Researcher: The target is a mannosyl-glycoprotein endo-beta-N-acetylglucosamidase-like domain-containing protein from Muribaculaceae.

Target sequence: MGPTQIDPETMWLFVSQRNPDFPIEIAQAFYDVGQIYGIRGDVALCQSILETGWFLYTGGTAVRPEQHNYCGLGVTRKGIRGHAFKDPREGVTAQIQHLYAYASTGRLPKGEGLVDPRFSLVSRGVASTWHDLNGRWAANNHYGTQIMKLYADLCAFSASRQ

Starting minibinder: MNGLTEKEKIKILQDFLDELDRIEKALDEIGAGNPKNKPEADKLSKQVDKATIDFMKALGQEA

Modelled complex:
């Protein structure tokens, strides 16, 4: 948990290098929702880069872009589409609520309604670090380090813009 | 960003990436997917957490 450090424009440009059609509204949602929940929206964006293949959805996933499912919620086996959300903000909120459930035992922030359909399936407060998601979010022992390598790349990109 | 030079940022990033590479190699070497190796995998998990915290603090972020 912690404040989002990288601004929405930088996150948008970072993804745009690989995906020119990436909408800035998704980057803005990660920043805004991350700040509401005290979850690092910049690191969560990197999680989604890993999950969706830079939001291109080309890595053999059954998830489609119109689902706004940036983290594979409900993808329980190969070929399963998972959950769908009405817009980018709702999809980002569901992802961040799921991270919030892993990282804490508290109530949702004031004014926030539950949109993560799998929130109640999480053992609360058991994964406060990105590496703790190994074996919980994904059956991948490199999951946390893969996310953090992308975050290091994002930080390098942010620094190069100065 | 808080007065860090480009050279300082590059070193921080490189040290972090080097540490993650060492830990990934160690995870592969021990077969971290096997539940019998959980104690060793947990030890490496703590090293990732420490490296991540050190990286964020070095960049002036709150971890």
């Amino acid at each position: 948990m912690g404040p989002t450090q990288i601004d929405p424009e930088t996150m948008w440009l970072f993804v745009s290098q690989r995906n020119p059609d990436f909408p800035i509204e998704i980057a803005q949602a990660f920043y805004d929702v991350g700040q509401i929940y005290g979850i690092r929206g910049d690191v969560a964006l990197c999680q989604s880069i890993l999950e969706t293949g830079w939001f291109l959805y080309t890595g053999g996933t059954a998830v489609r872009p119109e689902q706004h499912n940036y983290c594979g919620l409900g993808v329980t086996r190969k070929g399963i589409r998972g959950h769908a959300f009405k817009d980018p903000r709702e999809g980002v909120t569901a992802q961040i609520q799921h991270l919030y459930a892993y990282a804490s035992t508290g109530r949702l922030p004031k004014g926030e309604g539950l949109v993560d359909p799998r929130f109640s399936l999480v053992s609360r407060g058991v994964a406060s670090t990105w590496h703790d998601l190994n074996g919980r979010w994904a059956a991948n022992n490199h999951y946390g380090t893969q996310i953090m390598k992308l975050y290091a790349d994002l930080c390098a990109f942010s620094a190069s813009r100065q | 960003m808080n007065g860090l030079t480009e050279k300082e940022k590059i070193k921080i990033l490189q040290d972090f990436l080097d540490e993650l590479d060492r830990i990934e190699k160690a995870l592969d070497e021990i077969g971290a997917g096997n539940p019998k190796n959980k104690p060793e995998a947990d030890k490496l998990s703590k090293q990732v957490d420490k490296a991540t915290i050190d990286f964020m603090k070095a960049l002036g972020q709150e971890a």

Modeller: All structures and binding changes here are computational predictions, not measurements.

Researcher: What does Leu20→Ser do in the binder's first helix?

Modeller: The starting design has no reliable pose, so Leu20's contacts are unknown. The mutation is predicted to impair binding. The variant cannot be placed either, leaving the cause open.

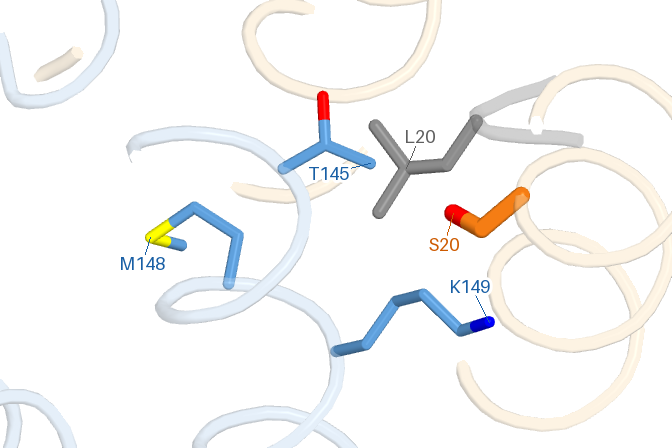
Leu20→Ser, with the old side chain gray, the new one orange, and target Thr145, Met148 and Lys149 blue. In every panel, a dashed line is a polar contact in that particular model; the description keeps to bonds found in a majority of the models.

Researcher: And Leu17→Phe, a turn earlier?

Modeller: Leu17's partners are likewise unknown. The predicted effect is negative, with no dependable pose to explain it.

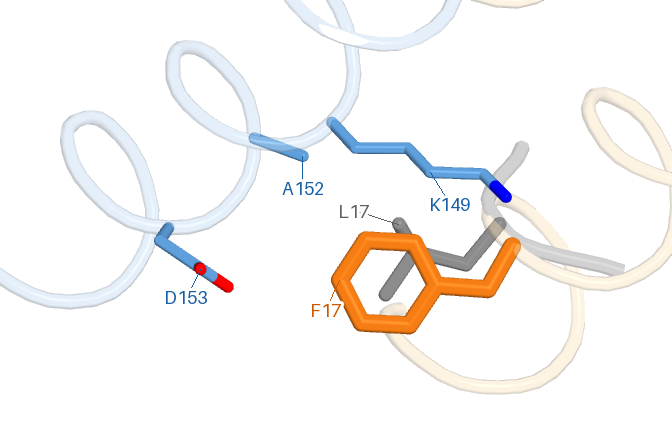
Leu17→Phe with target Lys149, Ala152 and Asp153.

Researcher: What about Asp28→Leu?

Modeller: This removes a first-helix charge whose contacts are unresolved. The design is predicted to bind more weakly, and its placement remains uncertain.

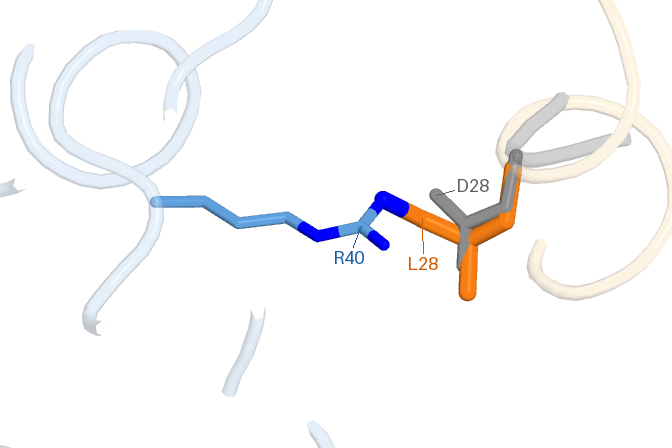
Asp28→Leu with target Arg40, the old binder superimposed on the new pose.

Researcher: And Glu62→Phe/Ala63→Ser, in the binder's tail?

Modeller: Neither original residue has assignable contacts. The pair is predicted to be deleterious, again without a trustworthy pose. The start remains the running best.

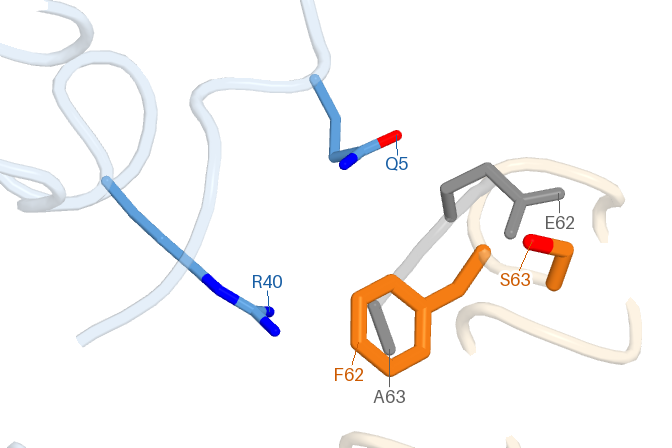
Glu62→Phe/Ala63→Ser with target Gln5 and Arg40, the old binder superimposed on the new pose.

Researcher: What does Leu13→Val do?

Modeller: It shortens a first-helix side chain with unknown partners. This design is predicted to bind far more tightly and becomes the running best. It has a credible pose, with Val13 against target Ala152 and Ala156. Those small residues probably let the helices approach closely, leaving room for valine but too little for leucine.

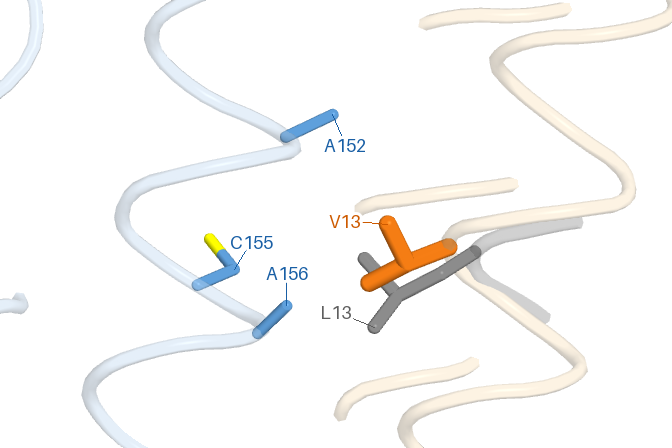
Leu13→Val with target Ala152, Cys155 and Ala156.

Researcher: With Val13 in place, what about Ala63→Trp?

Modeller: The terminal Ala63 makes no persistent target contact. The predicted effect is negative. Tryptophan only grazes target Met1 and Arg40, and binder Glu62 loses its backbone hydrogen bond to Arg40, although Val13 gains contact with target Cys155. The bulky ring may displace the tail.

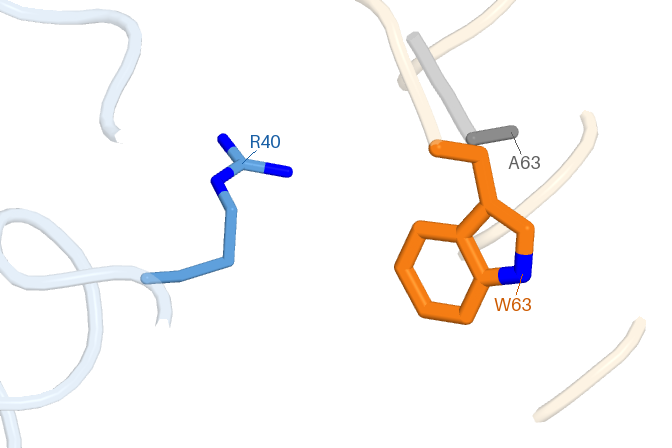
Ala63→Trp with target Arg40.

Researcher: How does Leu20→Met/Asp28→Glu fare?

Modeller: In the running best, Leu20 rests against target Met148 and Lys149, and Asp28 hydrogen-bonds to target His142. The pair is predicted to impair binding. Met20 meets target Thr145 and Lys149, while Glu28 hardly reaches His142. Binder Glu24 and Val48 lose, respectively, a hydrogen bond and packing with Thr145, and the tail's backbone bond to target Arg40 goes. Either longer side chain could be disturbing the fit.

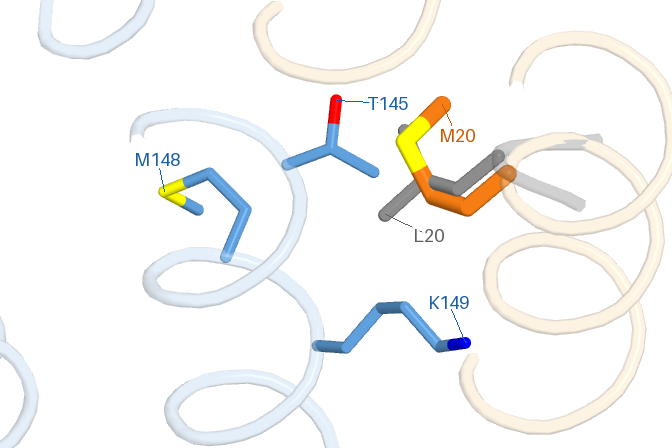
Leu20→Met with target Thr145, Met148 and Lys149.

Researcher: And Leu59→Tyr, in the second helix?

Modeller: Leu59 lies against target Cys155. The variant is predicted to bind much more weakly. Tyrosine keeps that contact and hydrogen-bonds to the Cys155 backbone, and binder Leu20 and Leu27 gain packing. However, hydrogen bonds to target Thr145 and Thr129 disappear, suggesting that accommodating the ring shifts the whole binder.

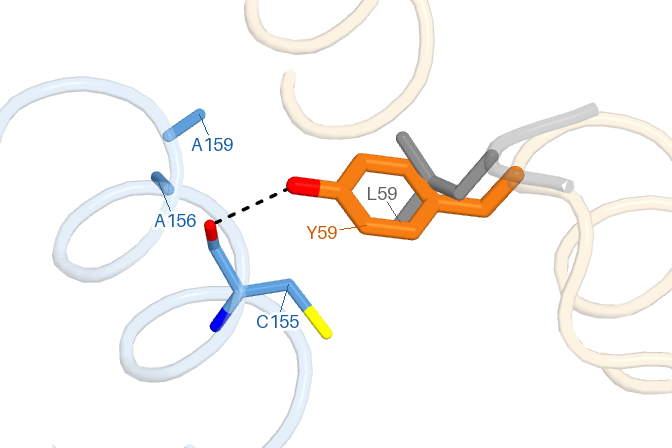
Leu59→Tyr with target Cys155, Ala156 and Ala159.

Researcher: What about Glu6→Leu/Ala63→Val?

Modeller: Glu6, early in the first helix, touches target Ala159 and Ser160, while Ala63 has no stable partner. The pair is predicted to be beneficial and joins the running best. Leu6 covers the same residues and Val63 brushes target Arg40, although binder Glu24 loses a hydrogen bond to target His142. Leucine plausibly suits that uncharged patch better than glutamate, but neither mutation is assessed alone.

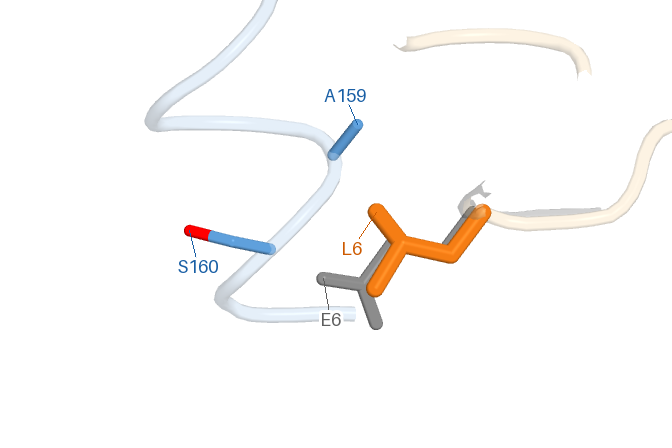
Glu6→Leu with target Ala159 and Ser160.

Researcher: What happens with Met56→Ala?

Modeller: Met56 reaches from the second helix to target Arg40 and Tyr151. Shortening it is predicted to be deleterious. Alanine holds no lasting contact, and binder Glu62 loses its backbone bond to Arg40. Methionine's length probably fills this space and helps position the arginine.

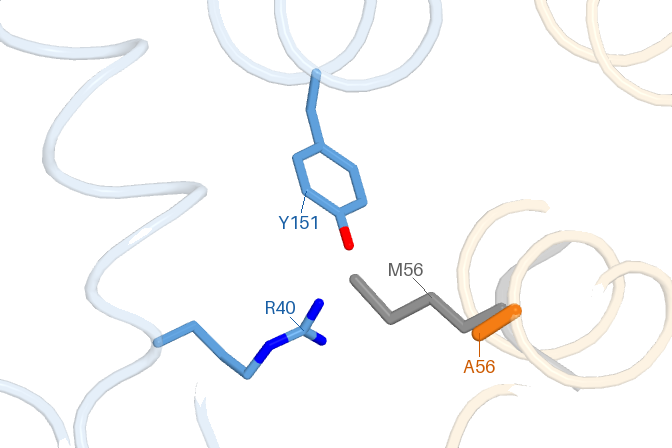
Met56→Ala with target Arg40 and Tyr151.

Researcher: And Leu17→Gly/Phe55→Tyr, one in each helix?

Modeller: Leu17 contacts target Lys149 and Ala152, and Phe55 covers target Tyr151, Ala152 and Cys155. The predicted effect is strongly negative, and no reliable pose remains. Glycine removes packing and tends to destabilize helices, while tyrosine may bury an unpaired hydroxyl. Either or both could be responsible.

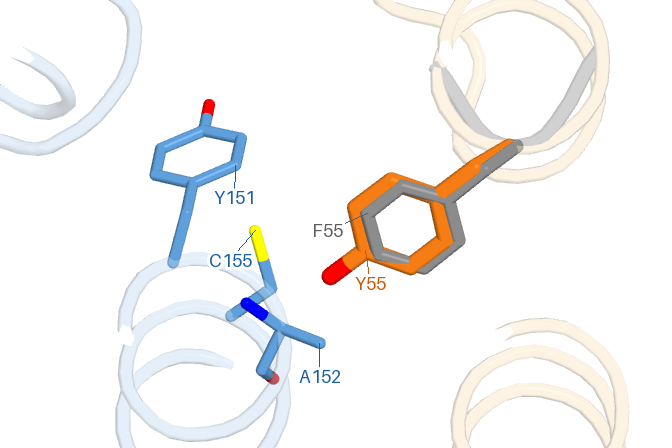
Phe55→Tyr with target Tyr151, Ala152 and Cys155, the variant superimposed on the earlier pose.

Researcher: How about Gln61→Met/Glu62→Asp in the tail?

Modeller: Gln61 touches target Gln5 and Tyr151 and hydrogen-bonds to Arg40 and Tyr151. Binder Glu62 touches target Pro3 and bonds to Arg40 through its backbone. This design is predicted to bind more weakly. Asp62 preserves those contacts, whereas Met61 adds packing against target Cys155 but loses glutamine's hydrogen bonds. That loss is the likelier cause, though the pair cannot prove it.

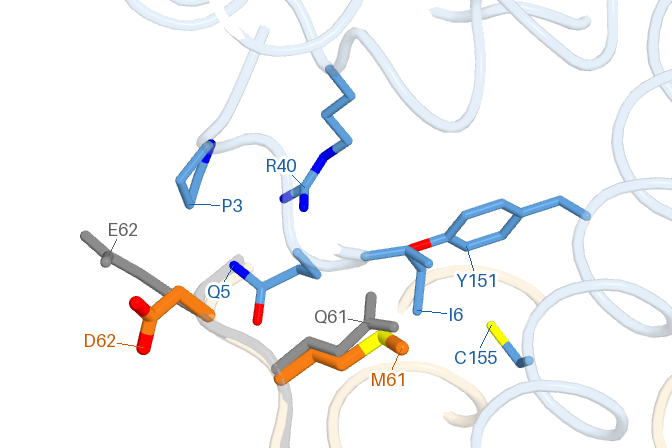
Gln61→Met/Glu62→Asp with target Pro3, Gln5, Arg40, Tyr151 and Cys155.

Researcher: What does Val13→Ser do?

Modeller: Val13 sits against target Ala152 and Ala156. Serine is predicted to impair binding severely. It only skims those alanines and Cys155, though binder Glu24 regains a hydrogen bond to target His142. Taken with leucine, this suggests a narrow preference: leucine is too large, and serine too small and polar.

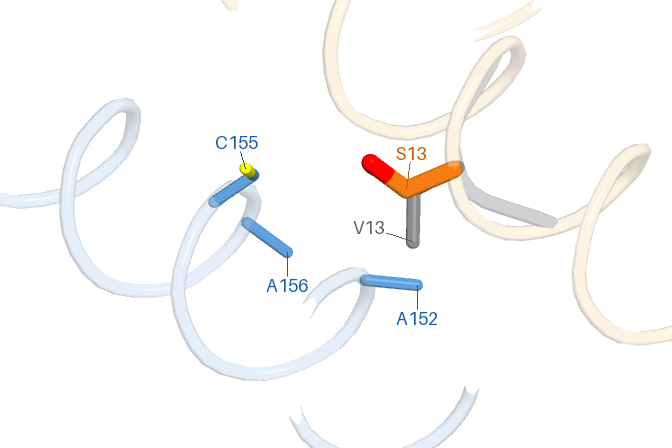
Val13→Ser with target Ala152, Cys155 and Ala156.

Researcher: And Phe55→Asp?

Modeller: The ring spans target Tyr151, Ala152 and Cys155. Replacing it is predicted to be highly deleterious, and the binder can no longer be placed with confidence. Aspartate probably both leaves a gap and puts a charge against a largely nonpolar surface.

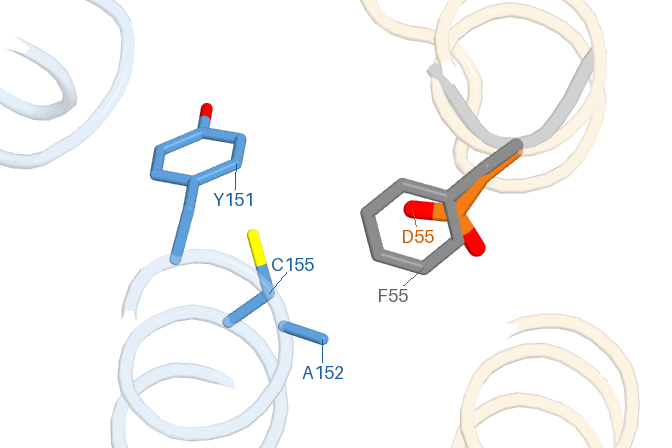
Phe55→Asp with target Tyr151, Ala152 and Cys155, the variant superimposed on the earlier pose.

Researcher: What about Glu24→Arg, in the first helix?

Modeller: Glu24 lies against target His142 and Thr145, hydrogen-bonds to Thr145 and forms a salt bridge with Lys149. The design is predicted to bind far more weakly. Arginine retains only the His142 packing. Binder Asp21 also loses its salt bridge to Lys149, and Val48 and Gln61 lose some packing. The reversed charge likely repels the lysine, disrupting its pairing with both acids.

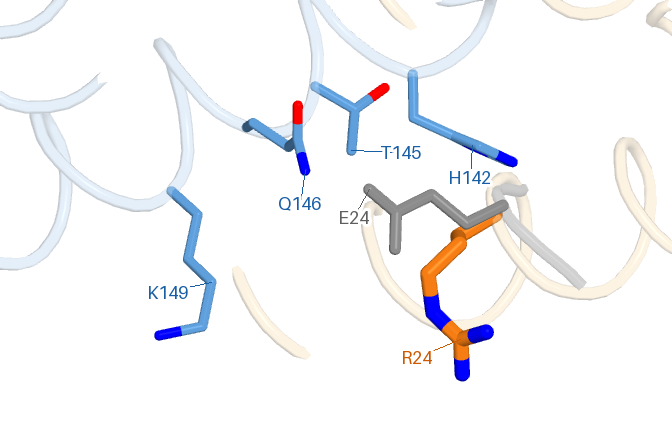
Glu24→Arg with target His142, Thr145, Gln146 and Lys149.

Researcher: And Val48→Ala, in the second helix?

Modeller: Val48 touches target His131 and Thr145. The mutation is predicted to improve binding, giving a new running best. Ala48 touches only His131, so the contacts alone do not explain the gain. A smaller side chain may relieve crowding.

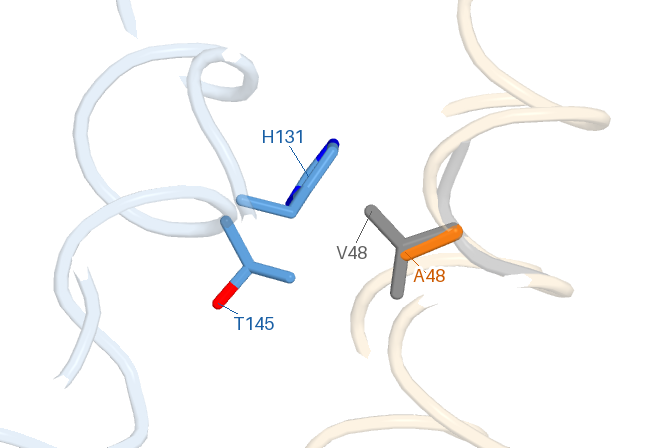
Val48→Ala with target His131 and Thr145.

Researcher: How does Leu6→Phe/Glu62→Val fare?

Modeller: Leu6 covers target Ala159 and Ser160, while Glu62 touches target Pro3 and makes its backbone bond to Arg40. The pair is predicted to be neutral, so the running best stands. All those contacts persist. Position 6 may have room for a ring, and a backbone bond needs no glutamate side chain, though opposing effects could also cancel.

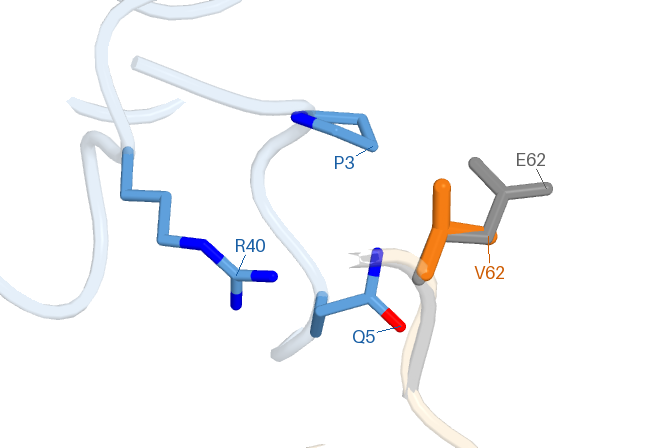
Glu62→Val with target Pro3, Gln5 and Arg40.

Researcher: Which design ranks highest overall?

Modeller: The one carrying Glu6→Leu/Leu13→Val/Val48→Ala/Ala63→Val. It has a confidently modelled interface and is predicted to bind far more tightly than the start.

Its sequence: MNGLTLKEKIKIVQDFLDELDRIEKALDEIGAGNPKNKPEADKLSKQADKATIDFMKALGQEV

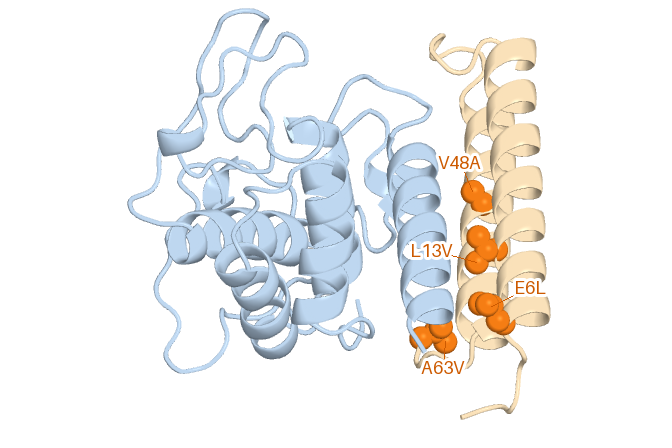
The final complex, with the target pale blue, the binder pale orange, and side chains differing from the start as orange spheres.

Researcher: What does this target want from a binder?

Modeller: The predictions favor closely fitted nonpolar side chains along the target helix from Met148 to Ala159. The clearest cases are binder Val13 opposite target Ala152 and Ala156, and binder Phe55 over target Tyr151, Ala152 and Cys155. Around them, the binder fares best with leucines at 17, 20 and 59, a long methionine at 56 and a small alanine at 48. A hydrophobic residue at 6 looks suitable, though only paired mutations support it.

They also favor polar partners around that core: binder Asp21 and Glu24 for target Lys149 and, less certainly, binder Asp28 for target His142 and binder Gln61 for target Arg40 and Tyr151. On the binder, they disfavor leucine or serine at 13, a positive charge at 24, an acid at 55, and bulky rings at 59 or 63.